# Nanobody design against a bacterial helix-turn-helix regulator

The surface this nanobody covers is a helix near the N-terminus of its target, a bacterial helix-turn-helix transcriptional regulator, together with a loop near the C-terminus. All structures and binding outcomes here are computed predictions, and none comes from an experiment.

Target sequence: MNDPQIEQKLIQVGQRLKALRKAKGYTNYEQFAYEHNIGRAQYGRYEKGSDLRLSSLFKVLQAMDISPEEFFREGFEEIGKNDK

Starting nanobody: QVQLQESGGGSVQPGGSLTLSCAASGYIDKDYYMGWFRQAPGKENEGVAAIIPIGGFTTYADSVKGRFTISRDNAKDTVYLRMNSLKPEDTAIYYCASFLPLSWSRLVDVYWGQGTQVTVSS

Numbering is sequential along each chain and follows no antibody scheme. At the start, the binder's CDR1 and CDR2 meet the target helix, CDR3 spans helix and loop, and framework residues reach the loop. Replacements are always in the binder, and each mutant is made from the running best and compared with it.

## Mutant 1

With V108L+D109I, predicted binding is greatly reduced. In the starting CDR3, Val108 grazes target Ala19 and Lys22, while Asp109 forms a salt bridge with that lysine. Isoleucine cannot pair with a charge, which may explain the loss, but the mutant has no reliable pose to inspect.

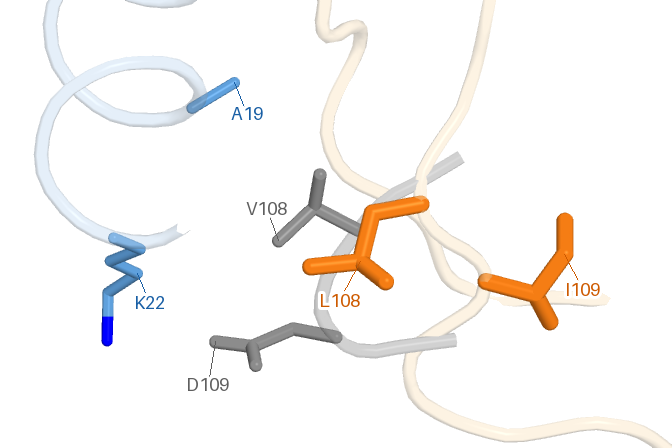
V108L+D109I overlaid on the earlier pose near target Ala19 and Lys22, with old side chains gray, new ones orange and target residues blue. Throughout, dashed lines are the polar contacts of just the one model drawn; only those that persist from model to model count as bonds in the text.

## Mutant 2

Y32F+V108G leaves predicted binding sharply reduced. Tyr32 in CDR1 only brushes target Gln15, Lys18 and Lys22, and Val108 is equally peripheral. These light contacts do not explain why removing a hydroxyl and a small side chain leaves the pose uncertain.

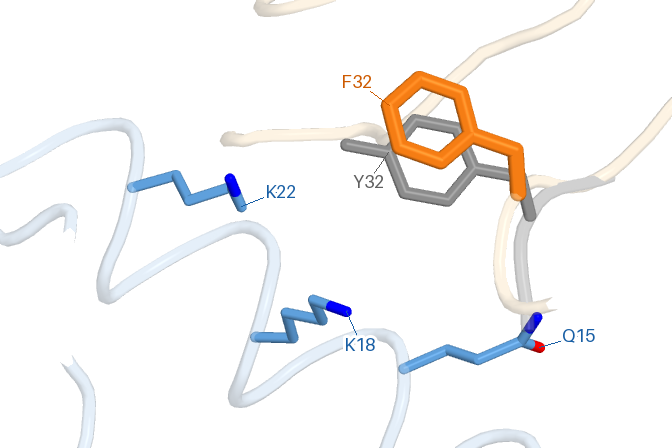
Y32F overlaid on the earlier pose beside target Gln15, Lys18 and Lys22.

## Mutant 3

For F57I+L102I, predicted binding is about unchanged, so the starting design stays. In CDR2, Ile57 keeps the packing on target Gln8 and trades Gln12 for Ile11. In CDR3, Ile102 preserves leucine's backbone hydrogen bond to target Arg16 and its packing on Ala19 and Leu20, as suits a similar hydrophobe. Binder Arg106 loses its salt bridge with target Glu74.

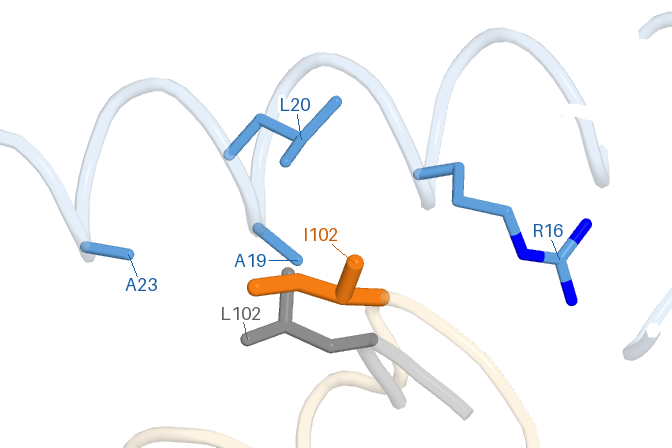
L102I among target Arg16, Ala19, Leu20 and Ala23.

## Mutant 4

G55K+P101V improves predicted binding and becomes the running best. Gly55 in CDR2 has no steady contact, whereas lysine's long side chain packs on target Ile11. In CDR3, Pro101 skims target Arg16 and Ala19, while Val101 makes a backbone hydrogen bond to Gln15, plausibly helped by having the amide hydrogen that proline lacks. Binder Trp104 also gains packing on target Glu77. Either replacement could drive the gain.

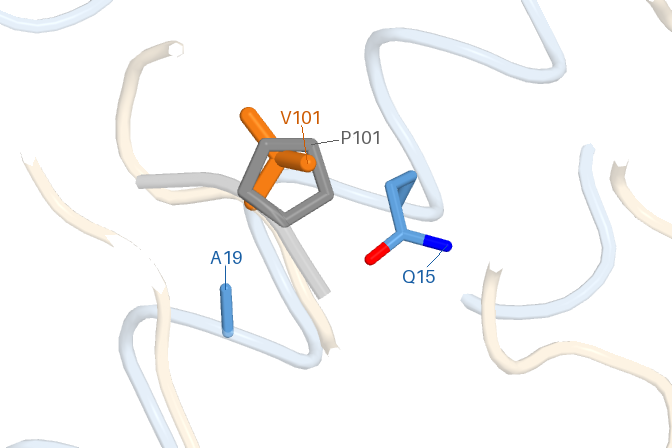
P101V next to target Gln15 and Ala19.

## Mutant 5

Under L100V+S105F, predicted binding is heavily reduced. Both sites lie in CDR3, where Leu100 rests on target Lys18, Ala19 and Lys22, and Ser105 on Asn82. No dependable pose emerges; valine may be too short, or phenylalanine too bulky.

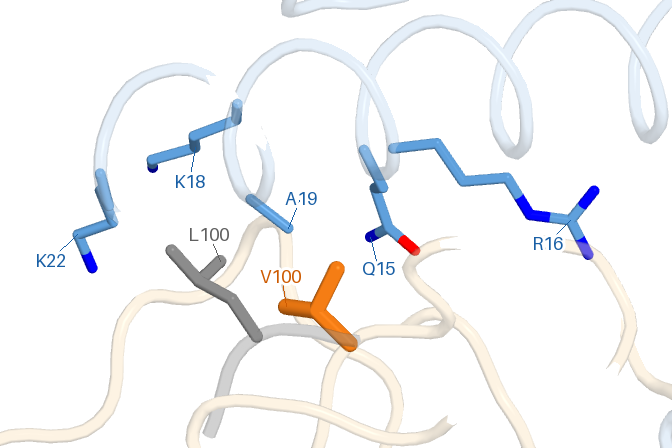
L100V with target Gln15, Arg16, Lys18, Ala19 and Lys22.

## Mutant 6

D31I+I52L reduces predicted binding. Asp31 in CDR1 has salt bridges with target Lys18 and Lys48 and a backbone hydrogen bond to Gln15; isoleucine merely packs on these residues. Leu52 in CDR2 sits more firmly on target Ile11, but binder Tyr32 and Ser103 lose hydrogen bonds to target Lys22 and Glu74, respectively. The added packing apparently cannot replace the polar contacts.

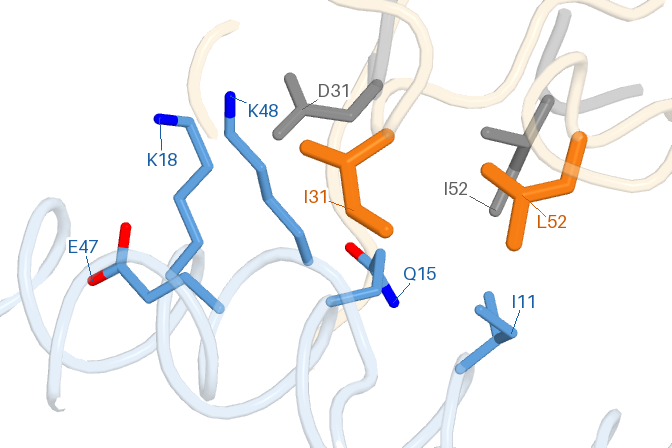
D31I+I52L amid target Ile11, Gln15, Lys18 and Lys48.

## Mutant 7

V101Q+W104R leaves predicted binding essentially unchanged and is not kept. CDR3's contacts rearrange: Gln101 gives up target Gln15 for hydrogen bonds to the backbone of Glu78 and Gly80. Trp104's packing on target Glu77 and Ile79 gives way to arginine's packing on Glu74 and salt bridge with Glu78, which binder Lys65 no longer pairs with. Gains and losses seem to cancel.

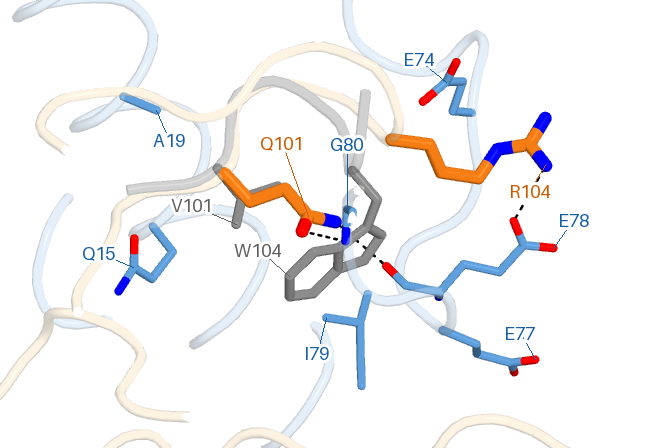
V101Q+W104R with target Gln15, Glu74, Glu77, Glu78, Ile79 and Gly80.

## Mutant 8

With Y33S+L102N, predicted binding is steeply reduced. Tyr33 in CDR1 lies against target Gln15, and Leu102 covers the nonpolar Ala19 and Leu20. Smaller or more polar side chains probably fill these sites poorly, though the pose is too uncertain to show it.

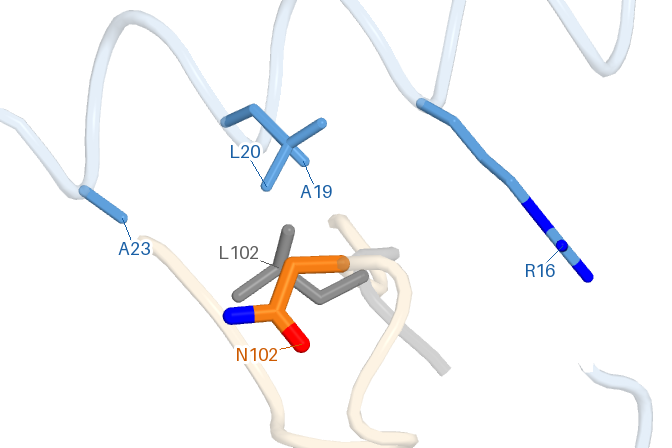
L102N near target Arg16, Ala19, Leu20 and Ala23.

## Mutant 9

V101L+S105T leaves predicted binding much the same, and the running best stands. Leu101 retains the bond to target Gln15, which uses the binder's backbone. Thr105 exchanges serine's packing on target Asn82 for glancing contact with Glu74 and Asp83, and binder Thr59 loses its hydrogen bond to the backbone of target Ile79.

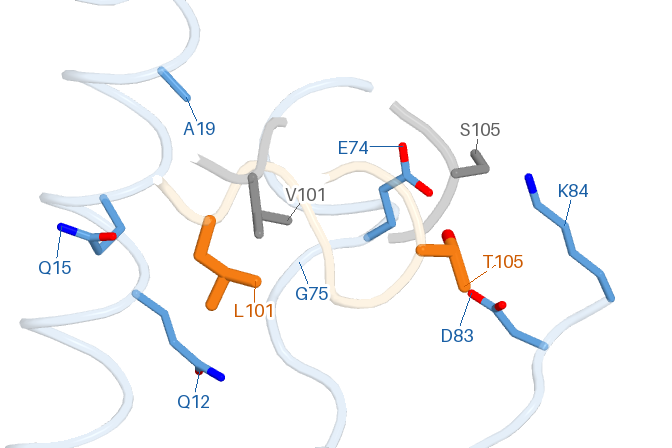
V101L+S105T with target Gln12, Gln15, Glu74 and Asp83.

## Mutant 10

For Y33F+D109V, predicted binding is drastically reduced, with no trustworthy pose. Phenylalanine keeps the ring that Tyr33 lays on target Gln15, but valine removes the acid facing Lys22. That echoes mutant 1, although the missing hydroxyl may also matter.

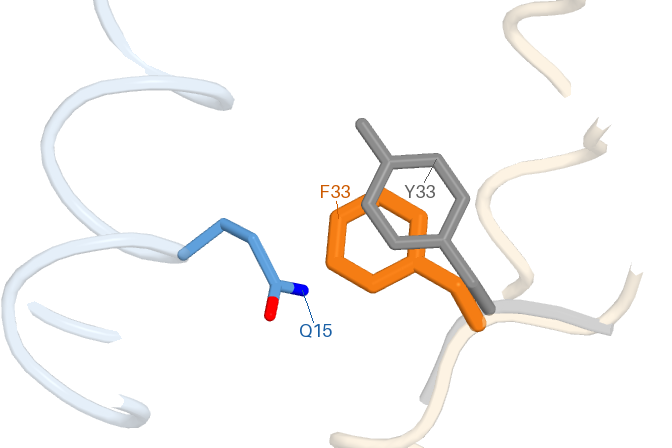
Y33F overlaid on the earlier pose at target Gln15.

## Mutant 11

Y32E+I52A brings improved predicted binding and takes over as the running best. The replaced residues' own contacts explain little: Glu32 loses tyrosine's hydrogen bond to target Lys22, and Ala52, like isoleucine, hardly reaches Ile11. Nearby, binder Asp31, Tyr33 and Phe57 gain packing on target Lys48, Ile11 and Pro4, respectively, while binder Lys55 and Leu100 lose some. Less bulk may let the loops settle, and an acid may suit the neighbouring target lysines.

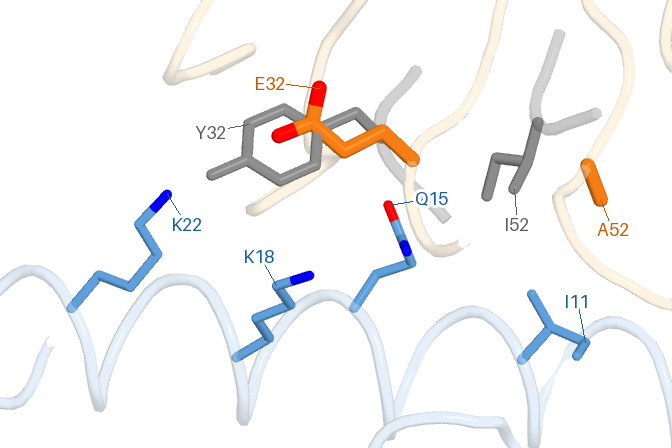
Y32E+I52A beside target Ile11, Gln15, Lys18 and Lys22.

## Mutant 12

With V101S+R106Y, predicted binding is greatly reduced. The pose shifts, and Ser101 lacks valine's backbone bond to target Gln15. In CDR3, Tyr106 abandons arginine's salt bridge with target Glu74 to pack on Arg16, Ala19, Leu20 and Ile66. That new site may draw the binder out of register.

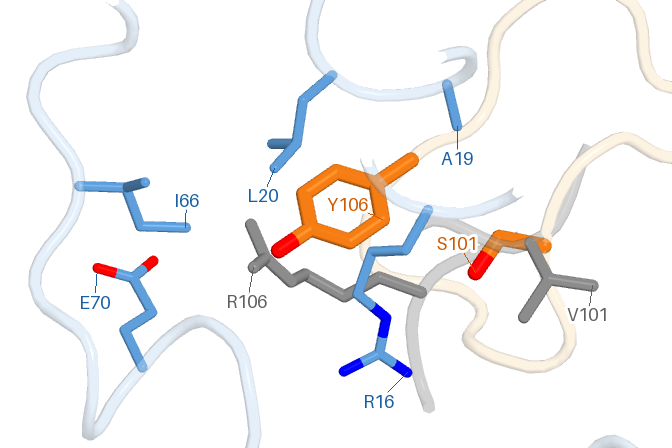
V101S+R106Y, with the old binder overlaid on the new pose, near target Arg16, Ala19, Leu20 and Ile66.

## Mutant 13

F57Y+L100I yields improved predicted binding, making it the running best. Tyr57 keeps phenylalanine's packing on target Pro4, Glu7 and Gln8, adds Ile11, and hydrogen bonds to Glu7, a natural partner for its hydroxyl. Ile100 extends leucine's coverage of target Lys18 and Ala19 to Gln15 and Lys22. Both replacements plausibly contribute.

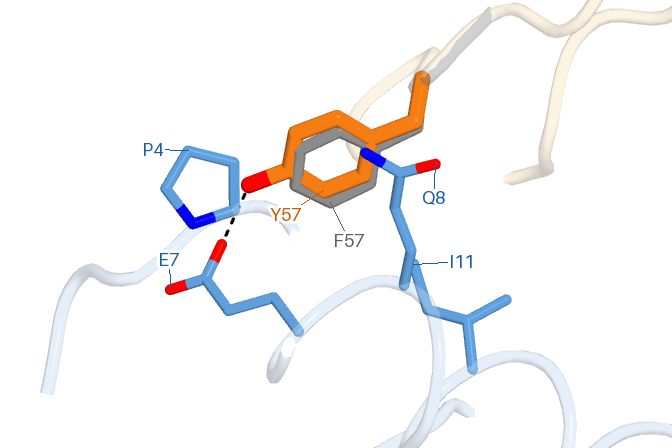
F57Y against target Pro4, Glu7, Gln8 and Ile11.

## Mutant 14

Y57F+V101Y leaves predicted binding sharply reduced. Phe57 retains the packing but loses the hydrogen bond to target Glu7. Tyr101 keeps its backbone bond to target Gln15 and adds packing on Gln12 and Ile79, yet the pose shifts and binder Phe37 and Thr59 stop packing on Ile79. The large ring at 101 may displace them.

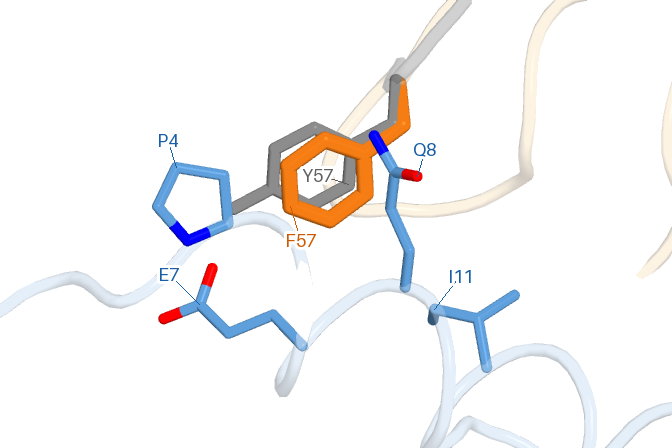
Y57F with target Pro4, Glu7, Gln8 and Ile11.

## Mutant 15

Under D31E+S103N, predicted binding is reduced. Local contacts give little reason: Glu31 keeps aspartate's contacts and adds a salt bridge with target Lys48, while Asn103 in CDR3 still hydrogen bonds to Glu74 but no longer packs on it. The cost may lie elsewhere, as binder Ser105 loses its bond to target Glu74 and binder Asp62 its salt bridge with target Lys81.

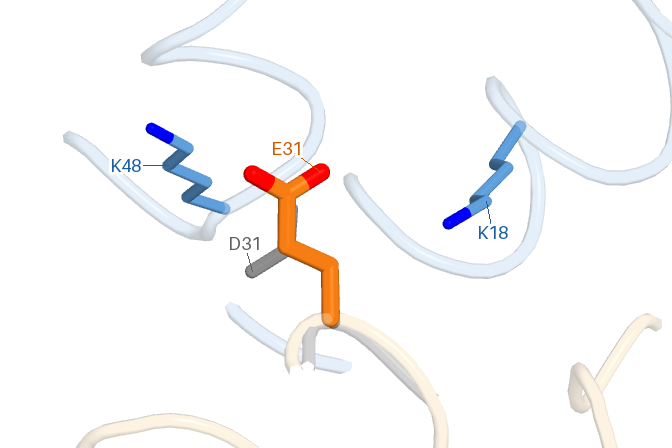
D31E near target Lys18 and Lys48.

## Mutant 16

E32Y+Y57V reduces predicted binding. In the running best, Glu32 forms a salt bridge with target Lys18, which tyrosine replaces with simple packing. Val57 loses both the hydrogen bond to target Glu7 and contact with Pro4. Binder Leu102 also stops packing on target Arg16 and Leu20, so the loss probably has several sources.

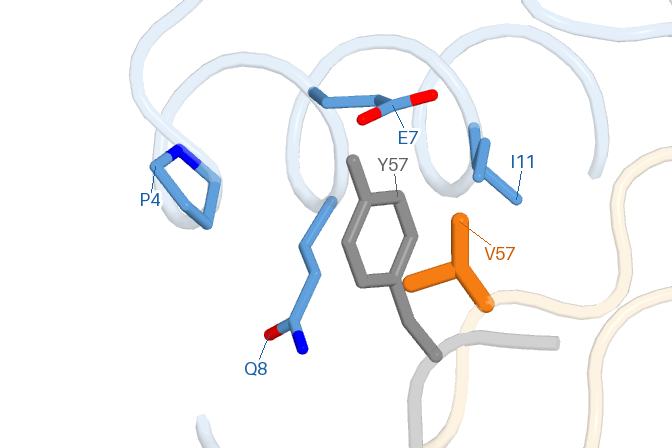
Y57V beside target Pro4, Glu7, Gln8 and Ile11.

## Mutant 17

With Y33T+W104L, predicted binding is severely reduced and no pose is secure. Tyr33 covers target Ile11 and Gln15, while Trp104 packs along target Glu77 to Ile79 and hydrogen bonds to Gln12 and the Glu77 backbone. Threonine probably lacks the reach, and leucine lacks the side-chain hydrogen-bond donor that tryptophan and the tolerated arginine share.

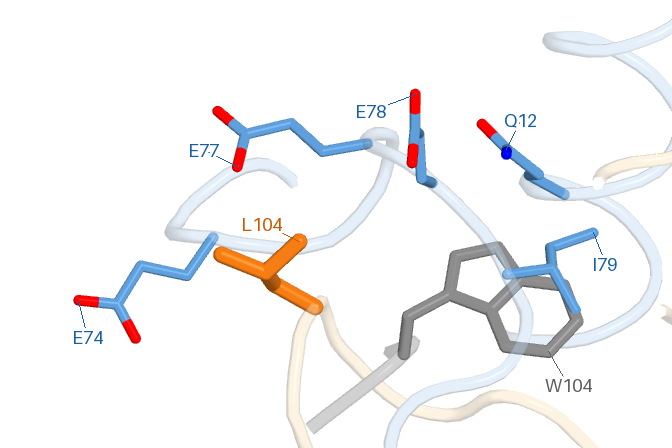
W104L among target Gln12, Glu74, Glu77, Glu78 and Ile79.

## What the predictions favor

The best design overall is mutant 13, carrying Y32E+I52A+G55K+F57Y+L100I+P101V. Its modelled interface is confident, and its predicted binding is greatly improved over the start.

Final nanobody: QVQLQESGGGSVQPGGSLTLSCAASGYIDKDEYMGWFRQAPGKENEGVAAIAPIKGYTTYADSVKGRFTISRDNAKDTVYLRMNSLKPEDTAIYYCASFIVLSWSRLVDVYWGQGTQVTVSS

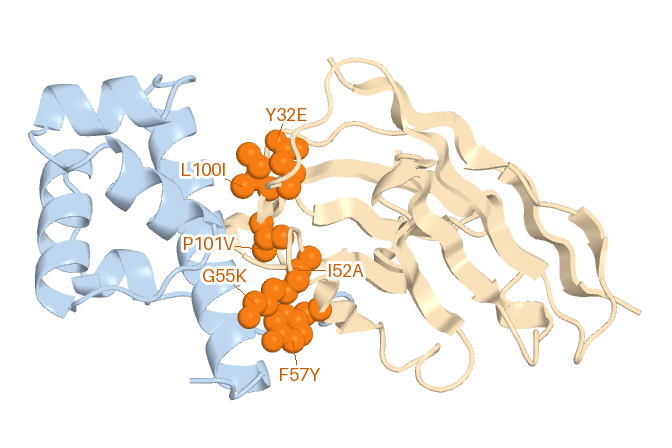
The final complex, with the target pale blue, the binder pale orange and side chains that differ from the start as orange spheres.

Because replacements come in pairs, these preferences are inferences. Along the target helix, the predictions favor binder acids facing the lysines: Asp29 and Glu32 at Lys18, and Asp109 at Lys22, with Asp31 retained near Lys48. They also favor binder Tyr33 over target Ile11 and Gln15, Tyr57 and Lys55 at target Glu7, and a small residue at binder position 52. Around target Ala19, isoleucine suits binder position 100, leucine or isoleucine suits 102, and valine or leucine at 101 keeps the backbone bond to target Gln15.

At the target's acidic loop, the favored design puts binder Ser103, Ser105 and Arg106 at Glu74, with Trp104, Phe37 and Thr59 around Ile79. The predictions disfavor mutants that remove the acid at binder position 109, replace Tyr33, shrink 100, make 102 polar, or put aromatic rings at 101, 105 or 106. On this surface, extra packing tends not to pay when it costs polar contacts or shifts the pose.